Antibody variants against RNA pyrophosphohydrolase

The target was RNA pyrophosphohydrolase from Bacillota: MYPNYRISVEIILLHEGKVLLTKRAPHCKVAPNVWNVPAGKIKYDEIPIQGMYREAKEEINLDVELLEELSVRNIKSKSGDEDIYRVVFTYLVKPKNDDISSLKLNDEHSEYAWITKEDLDNPKYETLHDDIRKILLTKVFK

The starting antibody Fv was: VH: QVQLQESGPGLVKPSQTLSLTCSFSGFGLEVESFAVGWIRQPSGKGLEWLAYINYDSKKFYNPSLKSRLTISKDTSKNQVSLKITSVTAADTAVYFCARFRETAFNYWGQGTLVTVSS VL: DIQMTQSTSSLSASVGDRVTITCRASQRVDFKFAWYQQKPGKAVKLLIFYADILRSGVPSRFSGSGSGTDYTLTISSLQQEDFATYFCQQSKDNTVTFGQGTKLEIK

Modelled complex:
């Protein structure tokens, strides 16, 4: 019997030298008010890249183009008393045709910001998880 | 704006306990992956890490000094405290508190001088 | 316990020089490595973390390199304000050790 894993995608959207962060809404059950990148689980019959394009449309209402597959990592978290294991695929993307005019957050997010490398030292974004910060610092802003 | 400030006694007699307090602002220690720690520097010498305490209250000590060190936090006051027992002249140093994140201490206090003397 | 060795305690150089400061760890520390600058009477400043990532606001003439046990801080064109003491640091296994420092003096 093989272990059960959830599969998630993360979207690092690059536009004019800046990366999009989104802040999780206060009503979220997990990590309310935390800065993150757009992210979500893949569906049955979906491979990770398909899930990435769908999540971009669902989370921020944008069509995107893939620039690079930045990372595949596993993480372990808790849901109540249960351990949850994930494989996470992180993609670097840009807006299709450089068009961000349709950018619109779904109700899981309260706020967004376009950030520079220097903004990673801004206390406003301190809740951004170290895994994402490392990817941005080592693979996107470097 | 992230700031840390040390306060301490200035002068301590040998064999007594040295107590230090770090007051910080511009961040909360409840944020995942933050820690606050203590580093000291004797005059004209290098840096020596003493301890840090994580957001989840786990404590980590310099192994060579562990038996004499106690670190604690009060998250409601944004303070981290360090005690060093049985001090000698070798404990005379400038004491810094600093915030730890992502492998390094990214914000430091100005330091406070503590002299151990009769 | 991981020992951090900076073999050079003092280094003299002129403005415009390329300067290299080395640090060796007694065992692998990989990305859990940082460089700091300290000027007399000033707070310690983080220059480089994750071994080779320049902290925001640090001039681009500073760079870090190395992996495993051997690490280098490079200043590509030394400026007057770079006169300081430089410390390496490891943070593997939830412990922290600093090198003894390398004092960079104007020739």
């Amino acid at each position: 019997m093989y272990p059960n894993y959830r599969i998630s995608v993360e979207i690092i959207l690059l536009h004019e030298g800046k990366v999009l962060l989104t802040k999780r809404a206060p009503h979220c059950k997990v990590a309310p008010n935390v800065w993150n990148v757009p992210a979500g689980k893949i569906k049955y019959d979906e491979i990770p890249i398909q899930g990435m394009y769908r999540e971009a449309k669902e989370e921020i209402n944008l069509d995107v183009e893939l620039l690079e597959e930045l990372s595949v990592r596993n993480i372990k978290s808790k849901s109540g008393d249960e351990d949850i294991y994930r494989v996470v695929f992180t993609y670097l993307v840009k807006p299709k045709n450089d068009d961000i005019s349709s950018l619109k957050l779904n109700d899981e997010h309260s706020e967004y910001a376009w950030i520079t490398k220097e903004d990673l030292d801004n206390p406003k974004y301190e809740t951004l998880h170290d895994d994402i910060r490392k990817i941005l610092l080592t693979k996107v802003f470097k | 704006q992230v700031q840390l400030q040390e306060s301490g006694p200035g002068l301590v007699k040998p064999s007594q306990t040295l107590s230090l307090t770090c007051s910080f602002s511009g961040f909360g220690l409840e944020v995942e992956s933050f820690a606050v720690g203590w580093i000291r520097q004797p005059s004209g010498k290098g840096l020596e890490w003493l301890a840090y305490i994580n957001y989840d209250s786990k404590k980590f000590y310099n192994p060579s000094l562990k038996s004499r060190l106690t670190i604690s936090k009060d998250t409601s006051k944004n303070q981290v405290s360090l005690k060093i027992t049985s001090v000698t002249a070798a404990d005379t140093a400038v004491y810094f508190c600093a915030r730890f994140r992502e492998t390094a201490f990214n914000y430091w206090g100005q330091g406070t001088l503590v002299t151990v003397s009769s | 316990d991981i020992q951090m060795t900076q073999s050079t305690s003092s280094l003299s150089a002129s403005v415009g020089d390329r300067v290299t400061i080395t640090c060796r760890a007694s065992q692998r520390v990989d990305f859990k490595f940082a460089w700091y600058q300290q000027k007399p009477g000033k707070a310690v400043k983080l220059l480089i973390f994750y071994a080779d990532i320049l902290r925001s606001g640090v001039p681009s003439r500073f760079s870090g390199s190395g992996s495993g046990t051997d690490y280098t801080l490079t200043i590509s064109s030394l400026q007057q304000e770079d006169f300081a003491t430089y410390f390496c640091q490891q943070s593997k296994d939830n412990t922290v050790t600093f090198g003894q420092g390398t004092k960079l003096e104007i020739k």

All structures and binding changes were predicted by computer, not measured.

The first candidate carried L:D52Y + L:L54S (H: and L: mark the sequentially numbered heavy and light chains; target residues have no prefix). L:Asp52 had formed a salt bridge with Lys142, and the L:Leu54 backbone a hydrogen bond with Lys117. Predicted affinity fell sharply. No reliable binding pose emerged, perhaps partly because tyrosine could not replace the charge pairing.

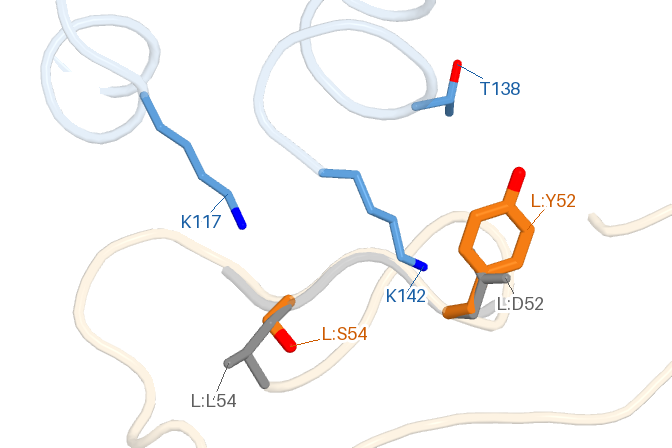
L:D52Y + L:L54S overlaid on the parent pose near Lys117, Thr138 and Lys142, with old side chains gray, new ones orange and target residues blue. In every panel, a dashed line is a polar contact in that particular model; some don't hold up in repeat predictions, and the text doesn't count them.

H:F34V + H:E102D + L:F49Y changed three contacts: H:Phe34 lay against Glu126, H:Glu102 paired with Arg133 beside Asp130, and L:Phe49 rested on Leu137. Predicted affinity dropped steeply. The antibody could not be placed with confidence, and no single mutation could be blamed.

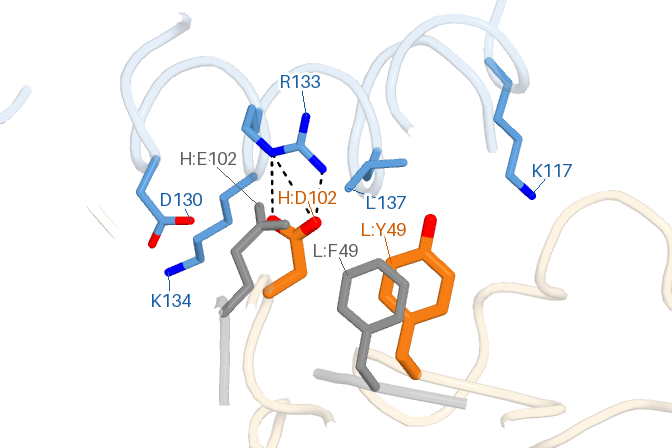
H:E102D + L:F49Y near Asp130, Arg133 and Leu137.

H:E102Y + L:S56H replaced the same glutamate and a serine that grazed Glu118 and Asp121. The result was a large fall in predicted affinity, with an uncertain pose. Removing the negative charge opposite Arg133 may have contributed.

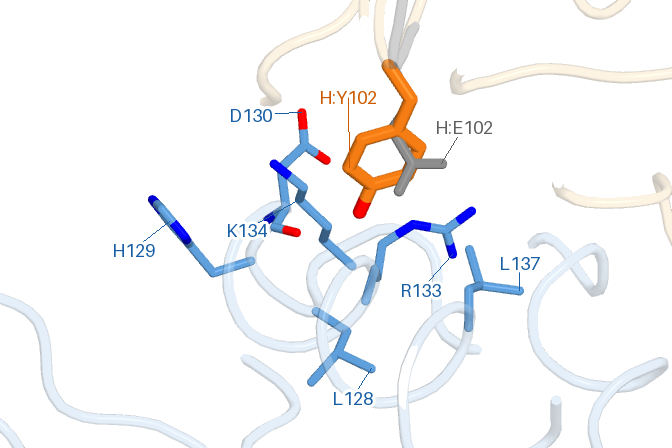
H:E102Y overlaid on the parent pose near Asp130 and Arg133.

H:F34R + H:R101Y + L:S56Y revisited the residues facing Glu126 and Glu118 and also replaced H:Arg101. That arginine had hydrogen-bonded to the backbones of Glu126 and Leu128, paired with Asp130 and lain against Arg133. Predicted affinity fell far below that of the parent sequence, without a dependable pose. Tyrosine probably could not reproduce this network, though its effect was not isolated.

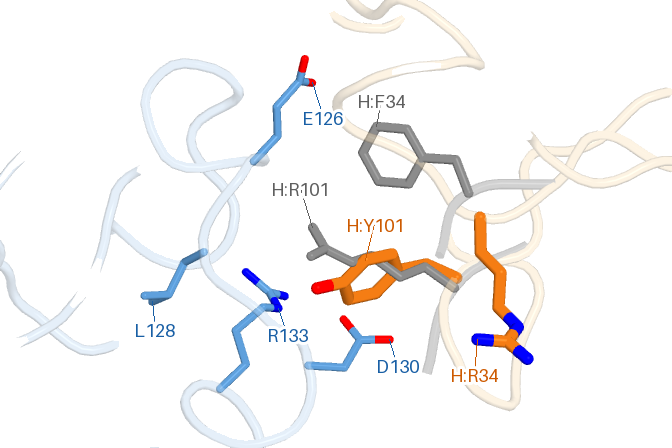
H:F34R + H:R101Y overlaid on the parent pose near Glu126, Leu128 and Asp130.

H:E102K + L:I53Y altered the partner of Arg133 and an isoleucine touching Leu137, Thr138 and Lys142. Predicted affinity fell heavily, and the placement was unresolved. Repulsion between lysine and Arg133, or crowding by tyrosine, could have been responsible.

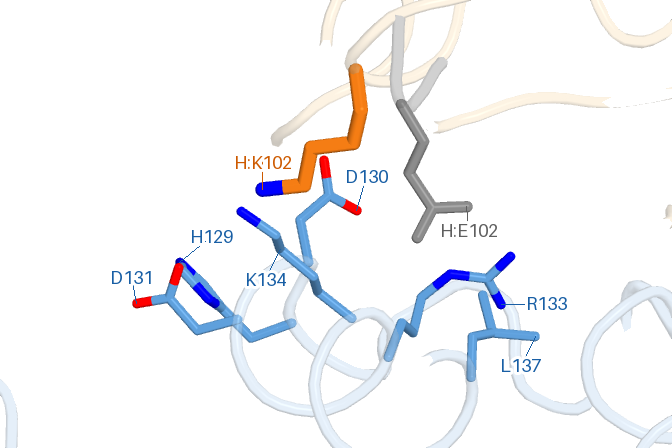
H:E102K overlaid on the parent pose near Asp130, Arg133 and Lys134.

In H:G26K + H:F27E, the original residues had only brushed Pro123 and Glu126, respectively. A steep fall in predicted affinity followed, with no trustworthy pose. Such faint contacts did not explain it.

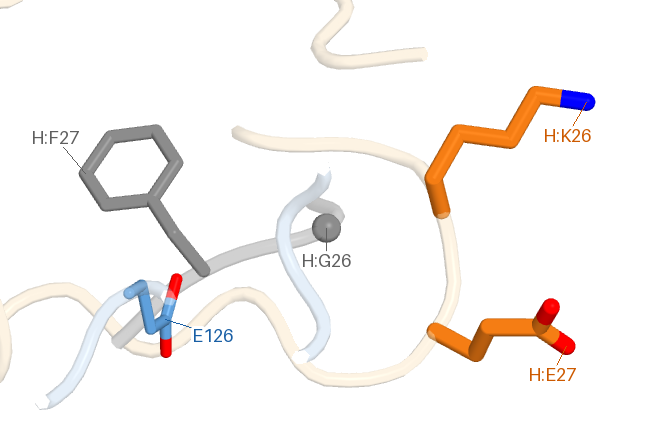
H:G26K + H:F27E overlaid on the parent pose near Glu126.

H:N54D + L:R55A replaced an asparagine with no consistent target contact and an arginine just within reach of Asp121. Predicted affinity fell sharply, leaving the starting design as the parent sequence. No pose was convincing, and the old contacts offered little explanation.

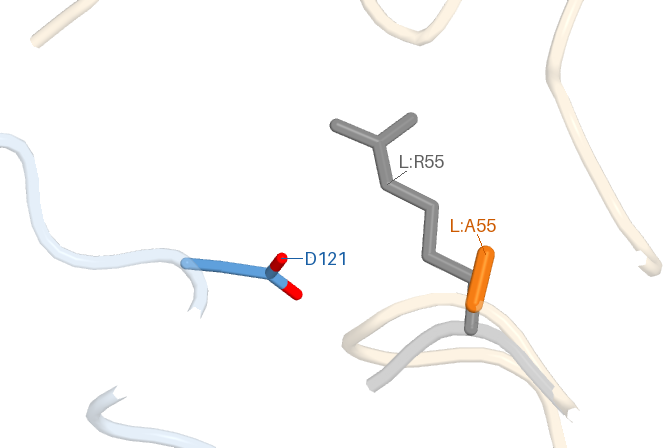
L:R55A overlaid on the parent pose near Asp121.

H:G28N + H:S33G changed the first heavy-chain binding loop, where H:Gly28 had no regular partner and H:Ser33 hydrogen-bonded to Asp130. Predicted affinity rose greatly, and this candidate became the parent sequence. The new residues only skimmed Glu126 and Asp130, but H:Val31 gained packing against Thr127 and H:Glu32 a hydrogen bond to His129. Because glycine permits unusual backbone angles, relocating it may have let the loop settle better.

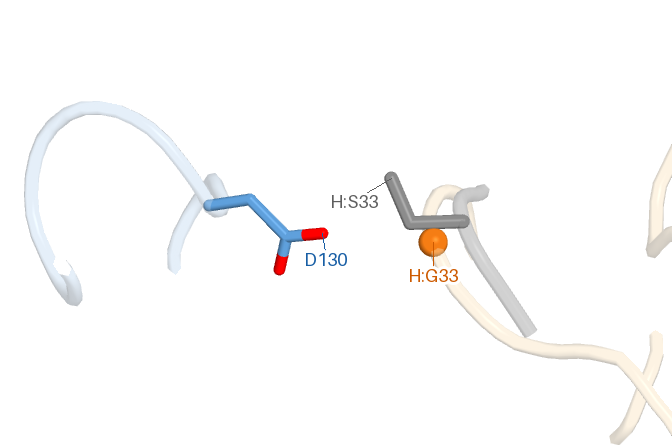
H:S33G beside Asp130.

H:R101W alone replaced the arginine that held Asp130 and the backbones of Glu126 and Leu128. Predicted affinity plunged, and no reliable pose remained. This isolated the position's importance: tryptophan likely failed because it lacks arginine's positive charge and fan of hydrogen-bond donors.

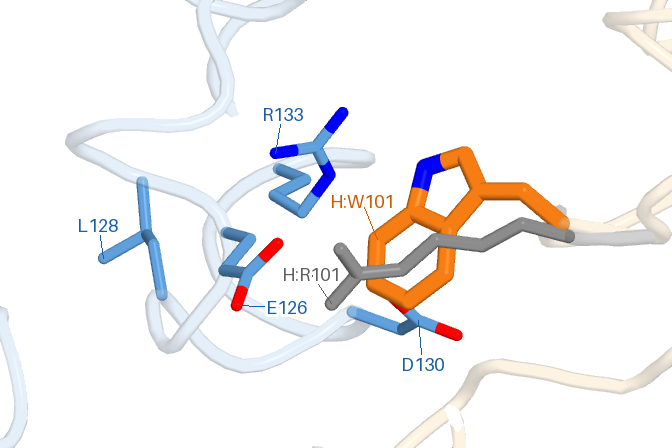
H:R101W overlaid on the parent pose near Glu126, Leu128 and Asp130.

L:I53V shortened a side chain resting on the helical residues Leu137 and Thr138. Predicted affinity rose, and the mutation was carried forward. Valine kept both contacts, while L:Tyr50 gained packing against Thr138 and H:Arg101 against Asp130. The smaller hydrophobic group may have allowed a closer approach.

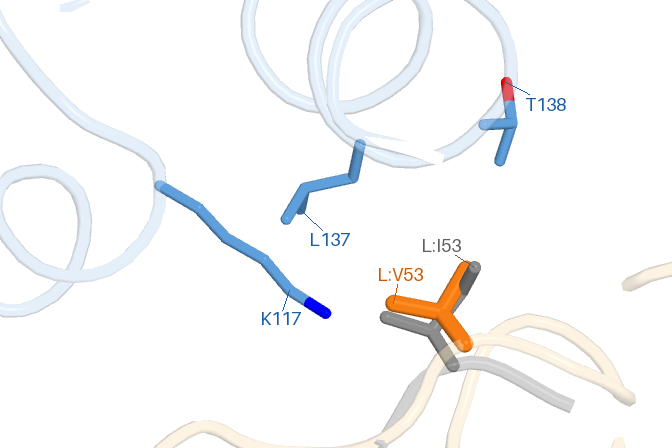
L:I53V near Lys117, Leu137 and Thr138.

Next came H:N28H + H:V31T + L:F31D. H:Asn28 had grazed Glu126, H:Val31 had touched Glu126 and Thr127, and L:Phe31 had leaned on Lys134. Predicted affinity held about level, so the parent sequence stayed. Both new heavy-chain residues hydrogen-bonded to Glu126, and L:Asp31 formed a salt bridge with Lys134. Lost packing, of H:Glu32 on His129 and of L:Tyr50 on Leu137 and Thr138, may have offset those gains.

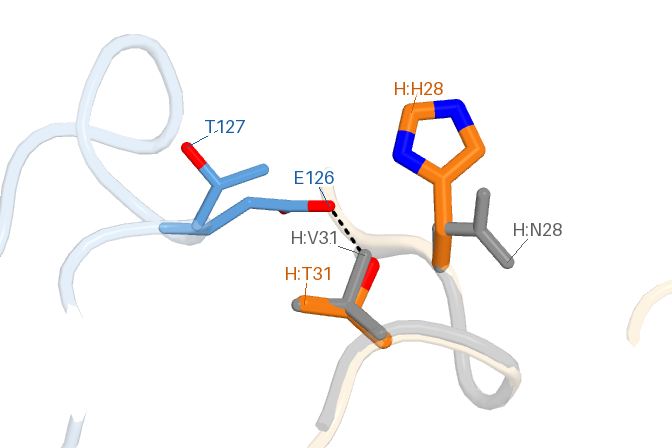
H:N28H + H:V31T near Glu126 and Thr127.

L:S56K replaced a serine that now sat against Glu118. Predicted affinity fell a long way. Lysine touched Glu118 and Asp121 without forming a salt bridge to either, while L:Leu54 lost its backbone bond to Lys117 and H:Arg101 its packing on Asp130. The longer side chain possibly displaced its loop.

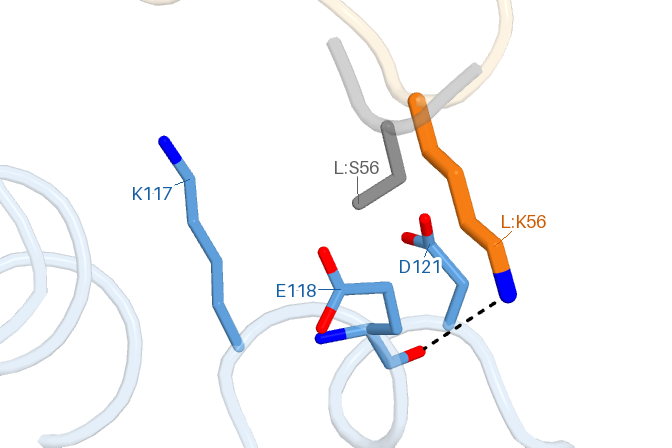
L:S56K near Lys117, Glu118 and Asp121.

H:R101N + L:L54I + L:S56K combined that mutation with changes to the arginine paired with Asp130 and the leucine bonded to Lys117. The fall in predicted affinity was large, and the pose uncertain. Asparagine was probably too short, as well as uncharged, to substitute for arginine, although L:S56K had already been harmful alone.

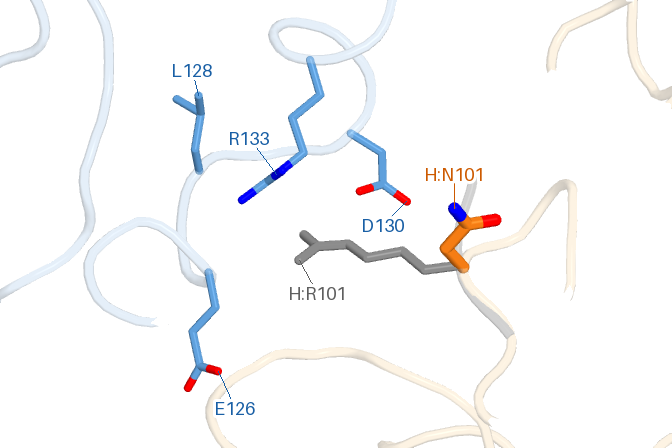
H:R101N overlaid on the parent pose near Glu126, Leu128 and Asp130.

In H:E32P + H:E102D + L:F31D, the outgoing H:Glu32 had hydrogen-bonded to His129, H:Glu102 had touched Arg133, by now without a salt bridge, and L:Phe31 had contacted Lys134. Predicted affinity rose, making this the new parent sequence. H:Asp102 formed a salt bridge with Arg133 and L:Asp31 another with Lys134, while H:Pro32 brushed Asp130. The charge pairs, perhaps helped by a stiffer loop, apparently outweighed lost packing on Asp130 and Leu137 and the approach of L:Lys32 to the similarly charged Lys134. Both aspartates had appeared in discarded candidates, so their value may have depended on the accompanying mutations.

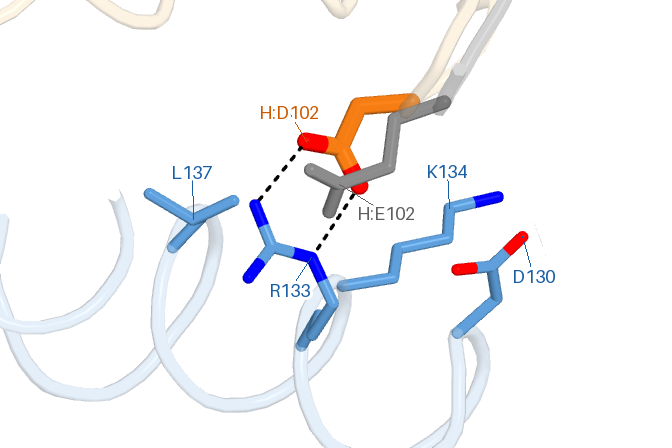
H:E102D near Asp130, Arg133 and Lys134.

H:G33K added a side chain where glycine had scarcely reached Asp130. Predicted affinity fell. Lysine paired with Asp130 and hydrogen-bonded to the Leu128 backbone, but H:Arg101 lost its bond to the Glu126 backbone, H:Phe34 its packing on Glu126, and H:Val31 its contact with Thr127. The lysine seemingly competed for a site that arginine already served.

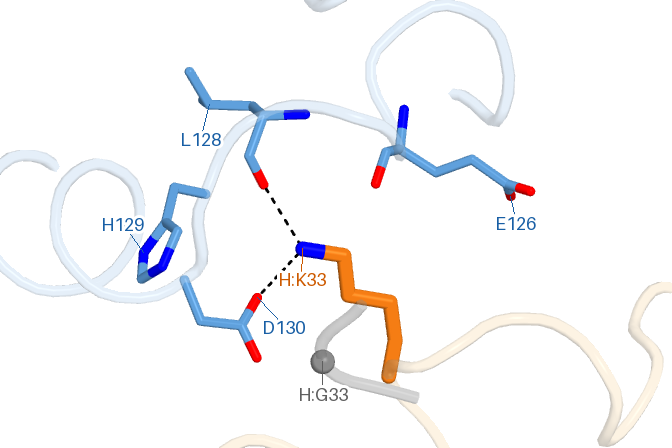
H:G33K near Glu126, Leu128 and Asp130.

H:G26T + L:V53Y replaced the glycine grazing Pro123 and the valine on Leu137 and Thr138. Predicted affinity dropped sharply. Threonine still only grazed Pro123, while tyrosine touched Lys117 and Leu137 but not Thr138. The L:Leu54 bond to Lys117 and the H:Val31 contact with Thr127 disappeared. The ring may have been too bulky, although both candidates that replaced H:Gly26 also fared badly.

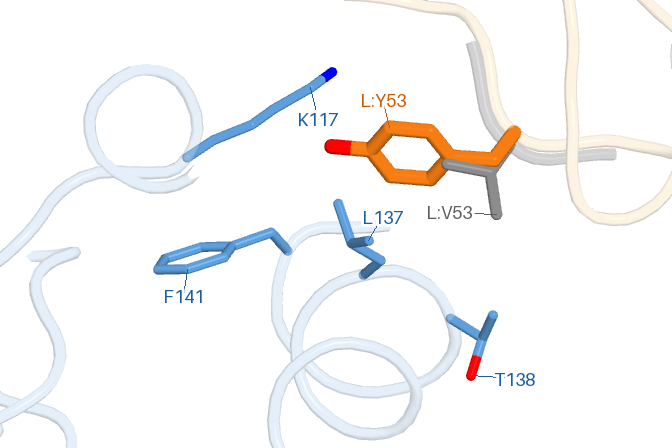
L:V53Y near Lys117, Leu137, Thr138 and Phe141.

The best candidate overall, with predicted affinity far above the start, carried H:G28N + H:E32P + H:S33G + H:E102D + L:F31D + L:I53V and had a confidently modelled interface. Its sequence was: VH: QVQLQESGPGLVKPSQTLSLTCSFSGFNLEVPGFAVGWIRQPSGKGLEWLAYINYDSKKFYNPSLKSRLTISKDTSKNQVSLKITSVTAADTAVYFCARFRDTAFNYWGQGTLVTVSS VL: DIQMTQSTSSLSASVGDRVTITCRASQRVDDKFAWYQQKPGKAVKLLIFYADVLRSGVPSRFSGSGSGTDYTLTISSLQQEDFATYFCQQSKDNTVTFGQGTKLEIK

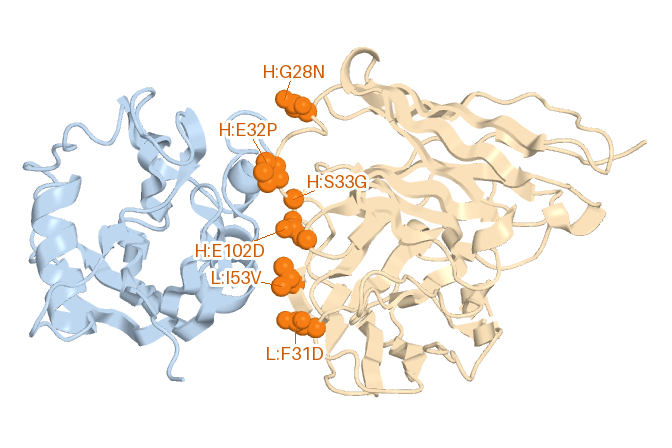
The final complex, with the target pale blue, the antibody pale orange and side chains differing from the start as orange spheres.

Against this target, the predictions favored H:Arg101 as an anchor to Asp130 and the Glu126 and Leu128 backbones, with short acidic side chains at H:102 and L:31 facing Arg133 and Lys134. They favored hydrophobic packing by H:Val31 and H:Phe34 on the loop bearing Glu126 and Thr127, alongside glycine at H:33. On the helix bearing Lys134, Leu137 and Thr138, the preferred arrangement combined aromatic L:Phe49 and L:Tyr50 with a compact valine at L:53, while the L:Leu54 backbone held Lys117. The predictions argued against replacing H:Arg101, against lysine at H:33 or L:56, and, less certainly, against tyrosine at L:53, losing the acid at H:102 or replacing H:Gly26.